Target, a NusG-like N-terminal domain-containing protein from Timema: MQFVYFTDVIDVVHSSKKVRLGKLTEVIGKHRPLWPKYGEYRFVPRQRWLHNLEHGGIVLLYHPCVNPLALDRLKSMVTNCIRKHVITPFTLLDEERPFALLAWGCRLTMSVPSYAVVKDFIMKHALRGPEMLDTEGQYDLELMVPAGKVSRMAFDELCPYD

Starting design, a 91-residue minibinder: MLSPLEYKKIRQELVMLMSEAHDLVREDIDKGGNNPELEKKIMEKLDRMEDLIELIGEEEYNELSEIVKSWLENGYDIEFLPNGSFRPVNQ

In silico complex, binder last:
């Protein structure tokens, strides 16, 4: 077994913020059942949520020390746009841009959440993984809020409440 | 084809791995998260679990996981017996 935590990074400059878009060039190998159920976690190890990207999901990462009101707004933006989300802290984020959204091959980093930017990223990059599935993974250690409790759209819908 | 004893031991090992992964994730959280050494250990446990799931099937694993998750969420420890069985115990 191998730790694989490297990506090619493709930066996307947001017009009013320093935003960077990452590209993951290696996929953790086998498609196995212990990838995260969609939802908000107390913590998910990075190796686990990399699998969600392959299935077309969005991963919301945040630094643990961010402003909780800003984080709550960002969570609402994401949960209202996509059921296939994983939300978890990530201590390795740059403190100047402590919020990130990840999709397969793409990364957006943000200092201040913006709905327009978040929606555009999700609409352009979500549901575009190489191994699209209509099911969920079985990993749920420290799952706090299952996506089905807060995101009412189908797995193939994006931002239906515009 | 797995013998009854082999099947029972695979189930027991899966439960041990679930408990160990649960404890490692909580330790990582307590230490601030994203600790590389703990993340490596967690991955090793989960990789072994996936190998065992291939042997018993996902449906069997899902049923087992729901039981064990209930025990862990309610704060039980798990006792592992030499005959391959396991049971919840108070902390």
């Amino acid at each position: 077994m191998q730790f694989v935590y490297f990506t090619d990074v493709i930066d996307v400059v947001h017009s009013s913020k320093k935003v960077r878009l990452g590209k993951l060039t290696e996929v953790i190998g086998k498609h196995r059942p212990l990838w995260p159920k969609y939802g908000e976690y107390r913590f998910v190890p990075r190796q686990r949520w990399l699998h969600n990207l392959e299935h077309g999901g969005i991963v919301l990462l945040y630094h643990p020390c961010v402003n909780p009101l800003a984080l709550d707004r960002l969570k609402s933006m994401v949960t209202n746009c996509i059921r296939k989300h994983v939300i978890t802290p990530f201590t390795l984020l740059d403190e100047e841009r402590p919020f990130a959204l990840l999709a397969w091959g793409c990364r957006l980093t943000m200092s201040v959440p913006s709905y327009a930017v978040v929606k555009d990223f999700i609409m352009k990059h979500a549901l575009r993984g190489p191994e699209m599935l209509d099911t969920e993974g079985q990993y749920d250690l420290e799952l706090m809020v299952p996506a089905g409790k807060v995101s009412r759209m189908a797995f193939d819908e994006l931002c239906p409440y515009d | 084809m797995l013998s009854p004893l082999e099947y029972k031991k695979i189930r027991q090992e899966l439960v041990m791995l679930m408990s160990e992964a649960h404890d490692l994730v909580r330790e990582d959280i307590d230490k601030g998260g994203n600790n590389p050494e703990l993340e490596k250990k967690i991955m090793e446990k989960l990789d072994r679990m996936e190998d065992l799931i291939e042997l018993i099937g996902e449906e069997e694993y899902n049923e087992l996981s729901e039981i064990v998750k209930s025990w862990l969420e309610n704060g039980y420890d798990i006792e592992f017996l030499p005959n391959g069985s396991f049971r919840p115990v108070n902390q």

The site consisted mostly of loops. Target P33 and L34 offered a nonpolar patch beside the positively charged R32 and R48, a stretch from Q138 to L143 carried the acidic D140 and E142, and F43, F90 and T91 formed a largely aromatic surface.

In the starting binder, helix 2 lay against the nonpolar patch and its arginines, helix 1 met target F43 and E142, and the loop between them reached the aromatic surface. Helix 3 touched target P33, L34 and D140. Nothing was tested at the bench: all structures and binding outcomes here are computed predictions.

## Trial 1: H22K/E39F

The predicted effect of H22K/E39F was to weaken binding severely, and the starting design remained the parent, the best design so far. Binder H22 in helix 1 had only grazed target L141 and E142, as E39 in helix 2 had grazed target F43, P45 and R46. The variant could not be placed reliably on the target. Such light contacts do not explain so large a loss, and neither mutation can be singled out.

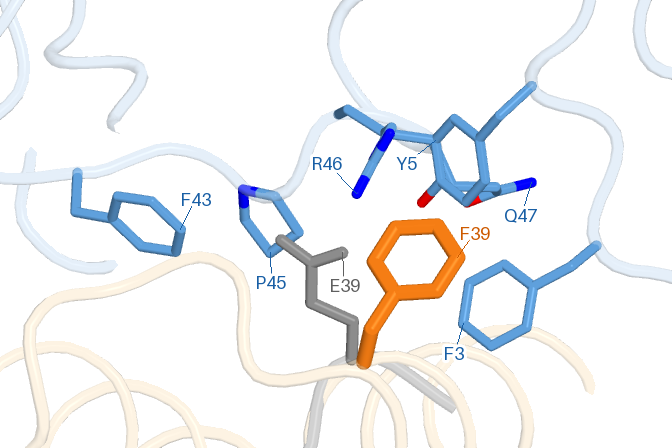
E39F laid onto the parent's pose near target F43, P45 and R46, with the old side chain gray, the new one orange and target residues blue. These views use one predicted model apiece and draw its polar contacts as dashes; only those that persist from model to model count as bonds in the text.

## Trial 2: E50K

E50K made the binder bind far worse in the prediction and was dropped. Binder E50, in helix 2, had rested against target R32, P33 and L34, formed salt bridges with R32 and R48, and hydrogen-bonded to the L34 backbone. With lysine, no dependable pose emerged. The likely reason is that lysine brings a positive charge up to the arginines and cannot accept a backbone hydrogen bond.

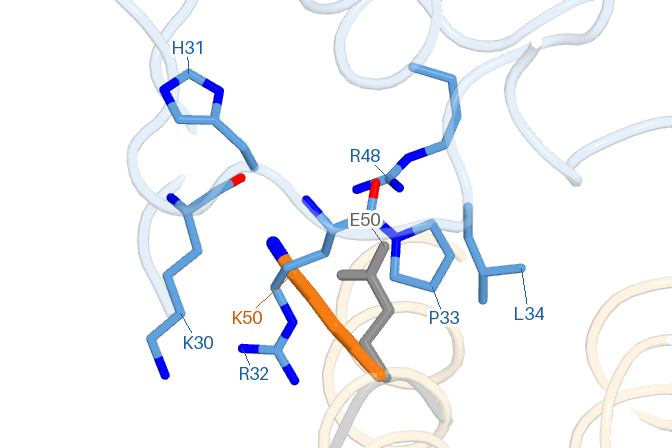
E50K laid onto the parent's pose, with target R32, P33, L34 and R48.

## Trial 3: E50M/E58D

E50M/E58D yielded a much looser predicted binder, and the parent stood. Methionine at binder position 50 could offer nonpolar contact but no salt bridges, while E58D shortened a helix 3 side chain that had leaned on target P33. The binding mode became uncertain. Losing the carboxylate at 50 may have been enough even without a charge reversal, although E58D could have contributed.

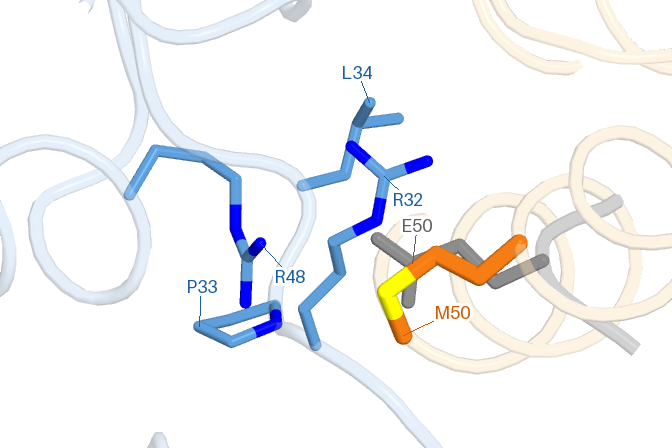
E50M beside target R32, P33, L34 and R48.

## Trial 4: R26H/M43L

Carrying R26H/M43L, the binder was expected to attach less firmly, so the pair was not kept. In helix 1, binder R26 had formed a salt bridge with target E142; histidine stayed in contact but made a hydrogen bond instead. In helix 2, L43 lay against target Q47 as methionine had. The lost charge pair is the more visible explanation, though the mutations were not tested apart.

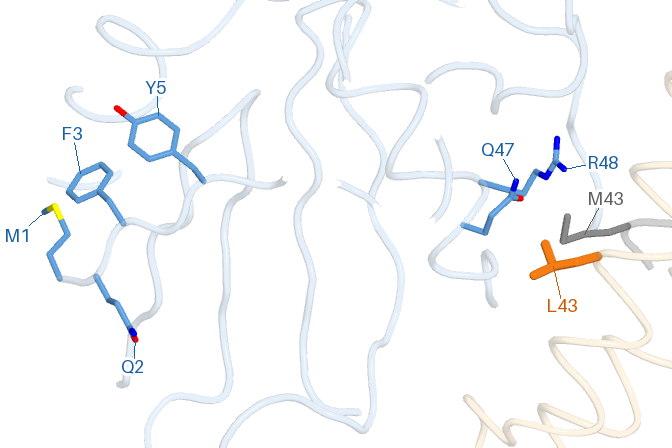
M43L with target Q47, R48 and neighbouring residues.

## Trial 5: E39H/E44L

With E39H/E44L applied, modelled binding was greatly reduced, and the parent was retained. Both positions lie in binder helix 2, where E39 had skimmed target F43, P45 and R46 and E44 had made no lasting contact. The variant found no convincing pose, which those contacts do not account for. As in trial 1, a ring had replaced E39, so its charge or shape may matter, but each time a second mutation came with it.

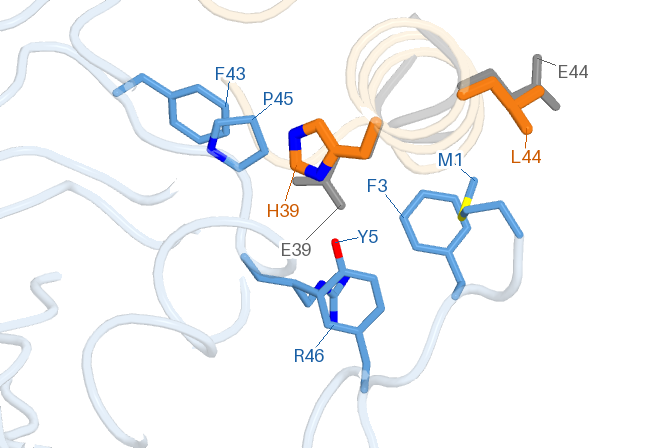
E39H/E44L laid onto the parent's pose, with target F43, P45 and R46.

## Trial 6: E50R/E58K

With E50R/E58K introduced, predicted affinity fell steeply, and the pair was discarded. Binder position 50 again turned positive where it had paired with target R32 and R48, and position 58, by target P33, also reversed its charge. No reliable complex was obtained. Repulsion from the arginines would fit both this result and E50K, leaving the share of E58K unknown.

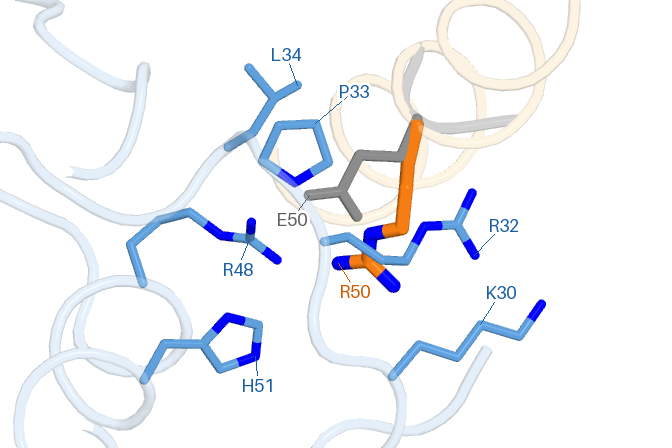
E50R laid onto the parent's pose among target R32, P33, L34 and R48.

## Trial 7: M18K/E50D

What M18K/E50D did to predicted binding was strengthen it, and this variant became the parent. Binder M18 in helix 1 had lacked a steady partner, whereas K18 formed a salt bridge with target D140 and lay against L141. D50 kept the packing, salt bridges and backbone hydrogen bond of glutamate, suggesting that the carboxylate mattered more than side-chain length.

Elsewhere, binder E54 gained a hydrogen bond to target H31, binder Y61 met target Q138, and binder E66 paired with target K37. Binder I42 left target P45, and binder K69 lost its salt bridge to target D140. The gain could reflect the new lysine, a resettling around the shorter acid, or both.

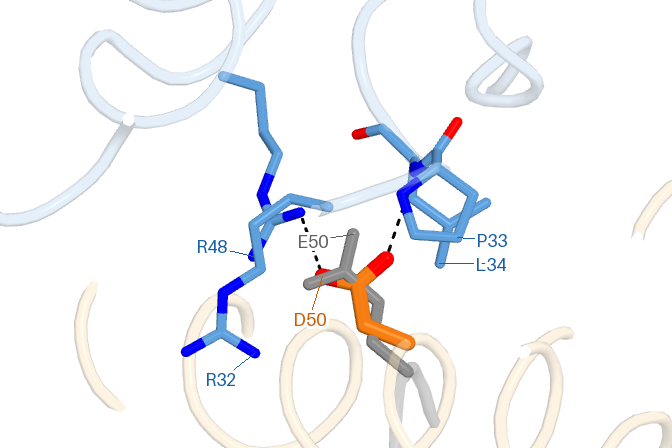
E50D with target R32, P33, L34 and R48.

## Trial 8: D47S/E66P

D47S/E66P left the design binding about as well as before in the model, and the parent was unchanged. Binder D47 in helix 2 had formed salt bridges with target R32 and R48, which serine scarcely reached. Proline at 66 in helix 3 removed both an attraction to target K37 and a like-charge approach to target D140.

Meanwhile, binder D51 and E54 paired with target R32, E54 let go of target H31, and binder S65 hydrogen-bonded to target D140. Neighbouring acids appear to have covered for D47.

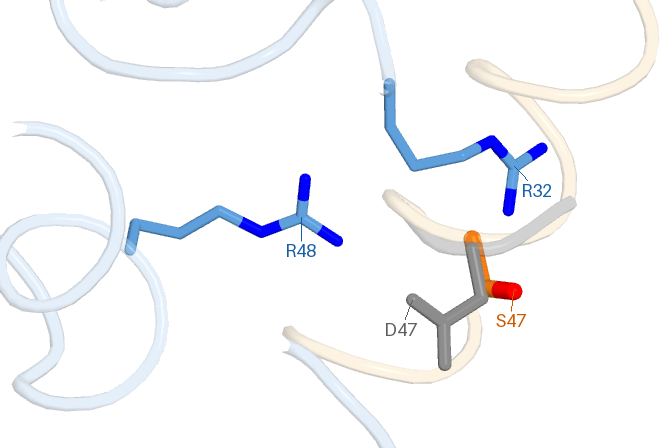
D47S next to target R32 and R48.

## Trial 9: L46K

L46K, applied to this parent, gave a far looser computed binder and was rejected. Binder L46 in helix 2 had nestled against target R48 and Y139, and the lysine variant had no trustworthy placement. Lysine probably gave up a nonpolar fit while setting a positive charge beside an arginine.

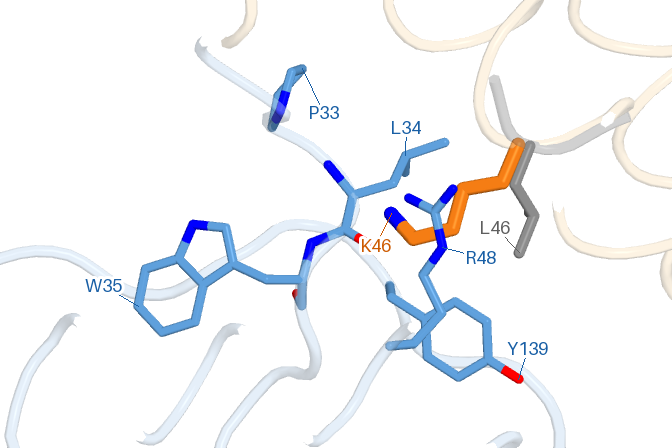
L46K laid onto the parent's pose, with target L34, R48 and Y139.

## Trial 10: N62S

Carrying N62S, the binder was predicted to attach more firmly, and it became the parent. Binder N62 in helix 3 had pressed against target Q138, which the smaller serine only brushed. The hydrogen bond from binder E54 to target H31 also disappeared. The contacts do not explain the gain, although relief of crowding near Q138 is one possibility.

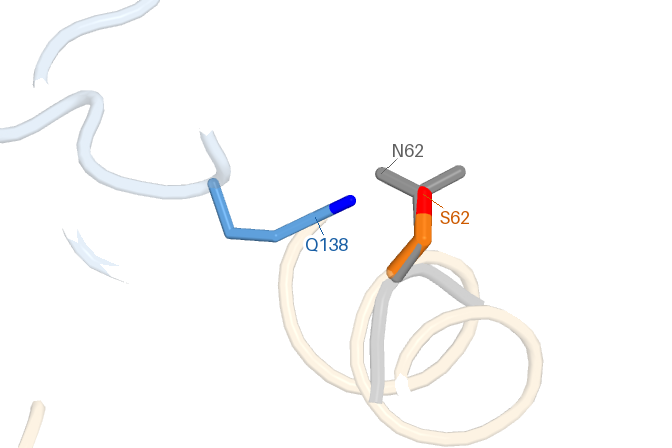
N62S near target Q138, with the old binder laid onto the new pose.

## Trial 11: Y61F/S62E

With Y61F/S62E applied, predicted binding was reduced, and neither mutation was kept. In binder helix 3, F61 retained the tyrosine's contacts with target L34 and Q138, while E62 restored packing against Q138. Binder E39 also gained a salt bridge with target R46. A preference for a small residue at 62 would fit asparagine, serine and glutamate alike, but the added charge or the missing tyrosine hydroxyl could also be responsible.

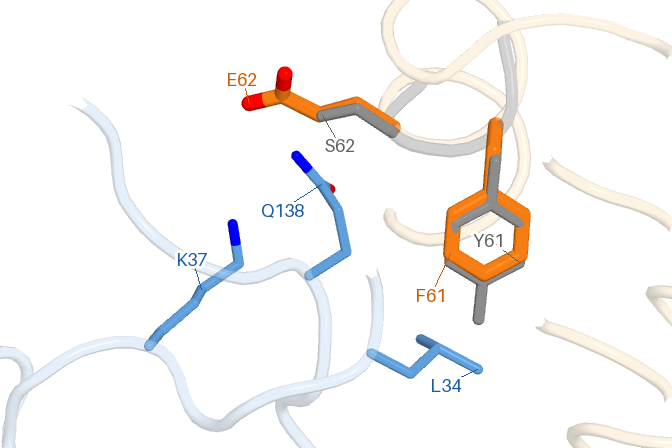
Y61F/S62E with target L34, K37 and Q138.

## Trial 12: A21L/H22Y

Once A21L/H22Y was introduced, computed affinity dropped sharply, and the parent stayed. In binder helix 1, L21 made fuller contact with target L141 than alanine had, and Y22 remained as marginal to target L141 and E142 as histidine. Farther away, binder N34 lost its packing against target F43 and F90 and its hydrogen bond to the T91 backbone. Extra bulk on the helix may have levered the loop away from these partners.

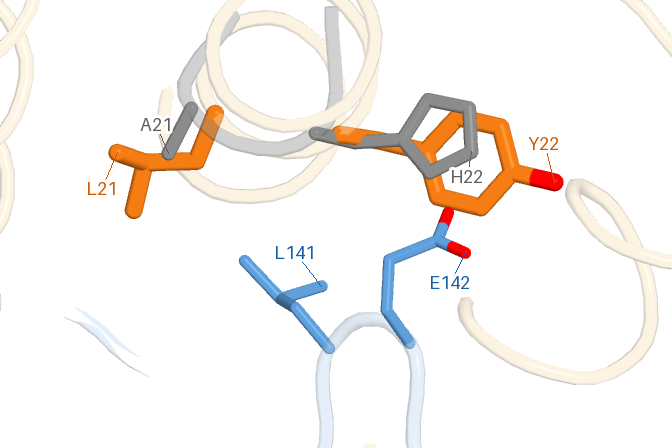
A21L/H22Y beside target L141 and E142.

## Trial 13: N34Q/M43E

The modelled effect of N34Q/M43E was to strengthen binding, and both mutations passed into the new parent. In the binder loop, Q34 preserved the contacts with target F43 and F90 and the hydrogen bonds to T91, and now also packed against T91. Binder E43 stayed against target Q47 and added a salt bridge with R48, while binder L46 picked up contact with target L34. Longer reach in the loop and another acid by the arginine are both plausible contributors, and this trial did not separate them.

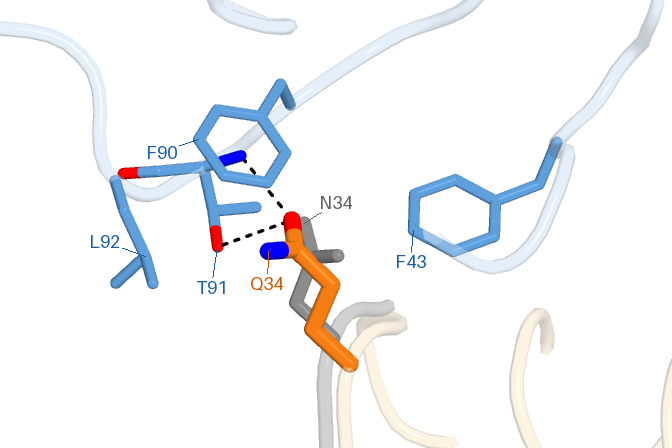
N34Q with target F43, F90, T91 and L92.

## Trial 14: E58G

E58G made the design a far worse binder in the prediction and was not carried forward. Binder E58 had rested on target P33, whereas glycine only grazed target Q138. Packing was also lost between binder Q34 and target T91, binder L46 and target L34, and binder Y61 and target Q138. Glycine has no side chain and tends to destabilize helices, so a loosened helix 3 may have unsettled the wider interface.

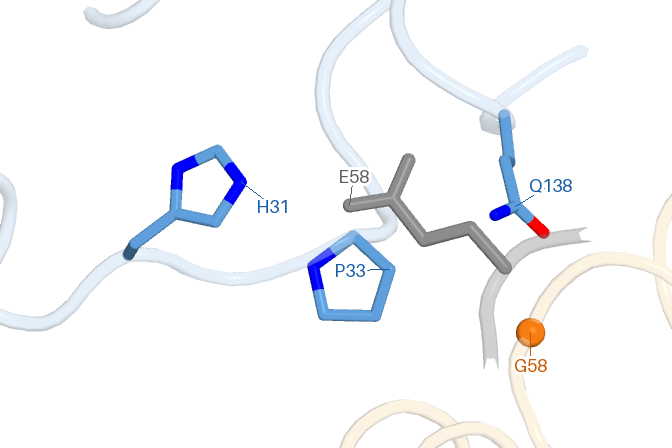
E58G with target H31, P33 and Q138.

## Trial 15: K18N

K18N produced a looser predicted binder, so lysine was retained. Binder N18 still lay against target L141, but exchanged the salt bridge with target D140 for hydrogen bonds to Y139 and E142. The pose shifted: binder H22 gained a hydrogen bond to target E142, binder R26 escaped the like charge of target R42, and binder L46 and Y61 both lost their packing against target L34. The new polar contacts apparently did not repay the lost charge pair and packing.

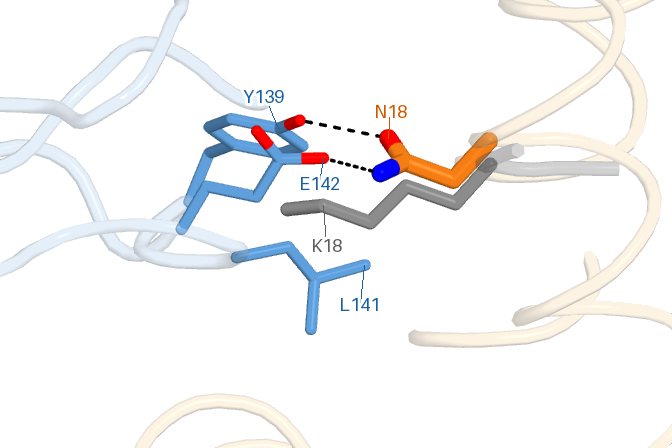
K18N near target Y139, L141 and E142, with the old binder laid onto the new pose.

## The final design and what the target favors

The best design came from trial 13 and carried M18K/N34Q/M43E/E50D/N62S. It was predicted to bind far better than the start, with a confidently modelled interface.

Final sequence: MLSPLEYKKIRQELVMLKSEAHDLVREDIDKGGQNPELEKKIEEKLDRMDDLIELIGEEEYSELSEIVKSWLENGYDIEFLPNGSFRPVNQ

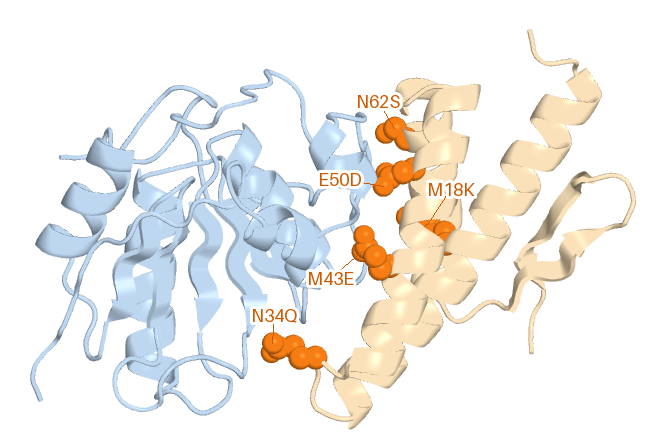
The whole final complex, with the target pale blue, the binder pale orange and the side chains that differ from the start as orange spheres.

The predictions favored an acidic face on binder helix 2 against target R32 and R48. Its centre was a carboxylate at position 50, which also hydrogen-bonded to the target L34 backbone. Binder E43 and D47 supported it, though D47 appeared replaceable when other acids were near. Alongside these, binder L46, M49, I53 and Y61 covered the target's P33 and L34 patch with nonpolar or aromatic surface, and binder E58 rested on P33.

On helix 1 they favored positive charge, with binder K18 facing target D140 and binder R26 facing target E142. At the aromatic surface, binder I29 lay against target F43, and an amide at binder position 34 engaged target F43, F90 and T91. Serine fared best of the residues tried at binder position 62.

The clearest things to avoid in the binder, each predicted from a single mutation, were lysine at 46 or 50, glycine at 58 and, less severely, asparagine at 18. Paired mutations added less certain warnings against methionine or arginine at 50, a ring at 39, histidine at 26 and extra bulk at 21 and 22.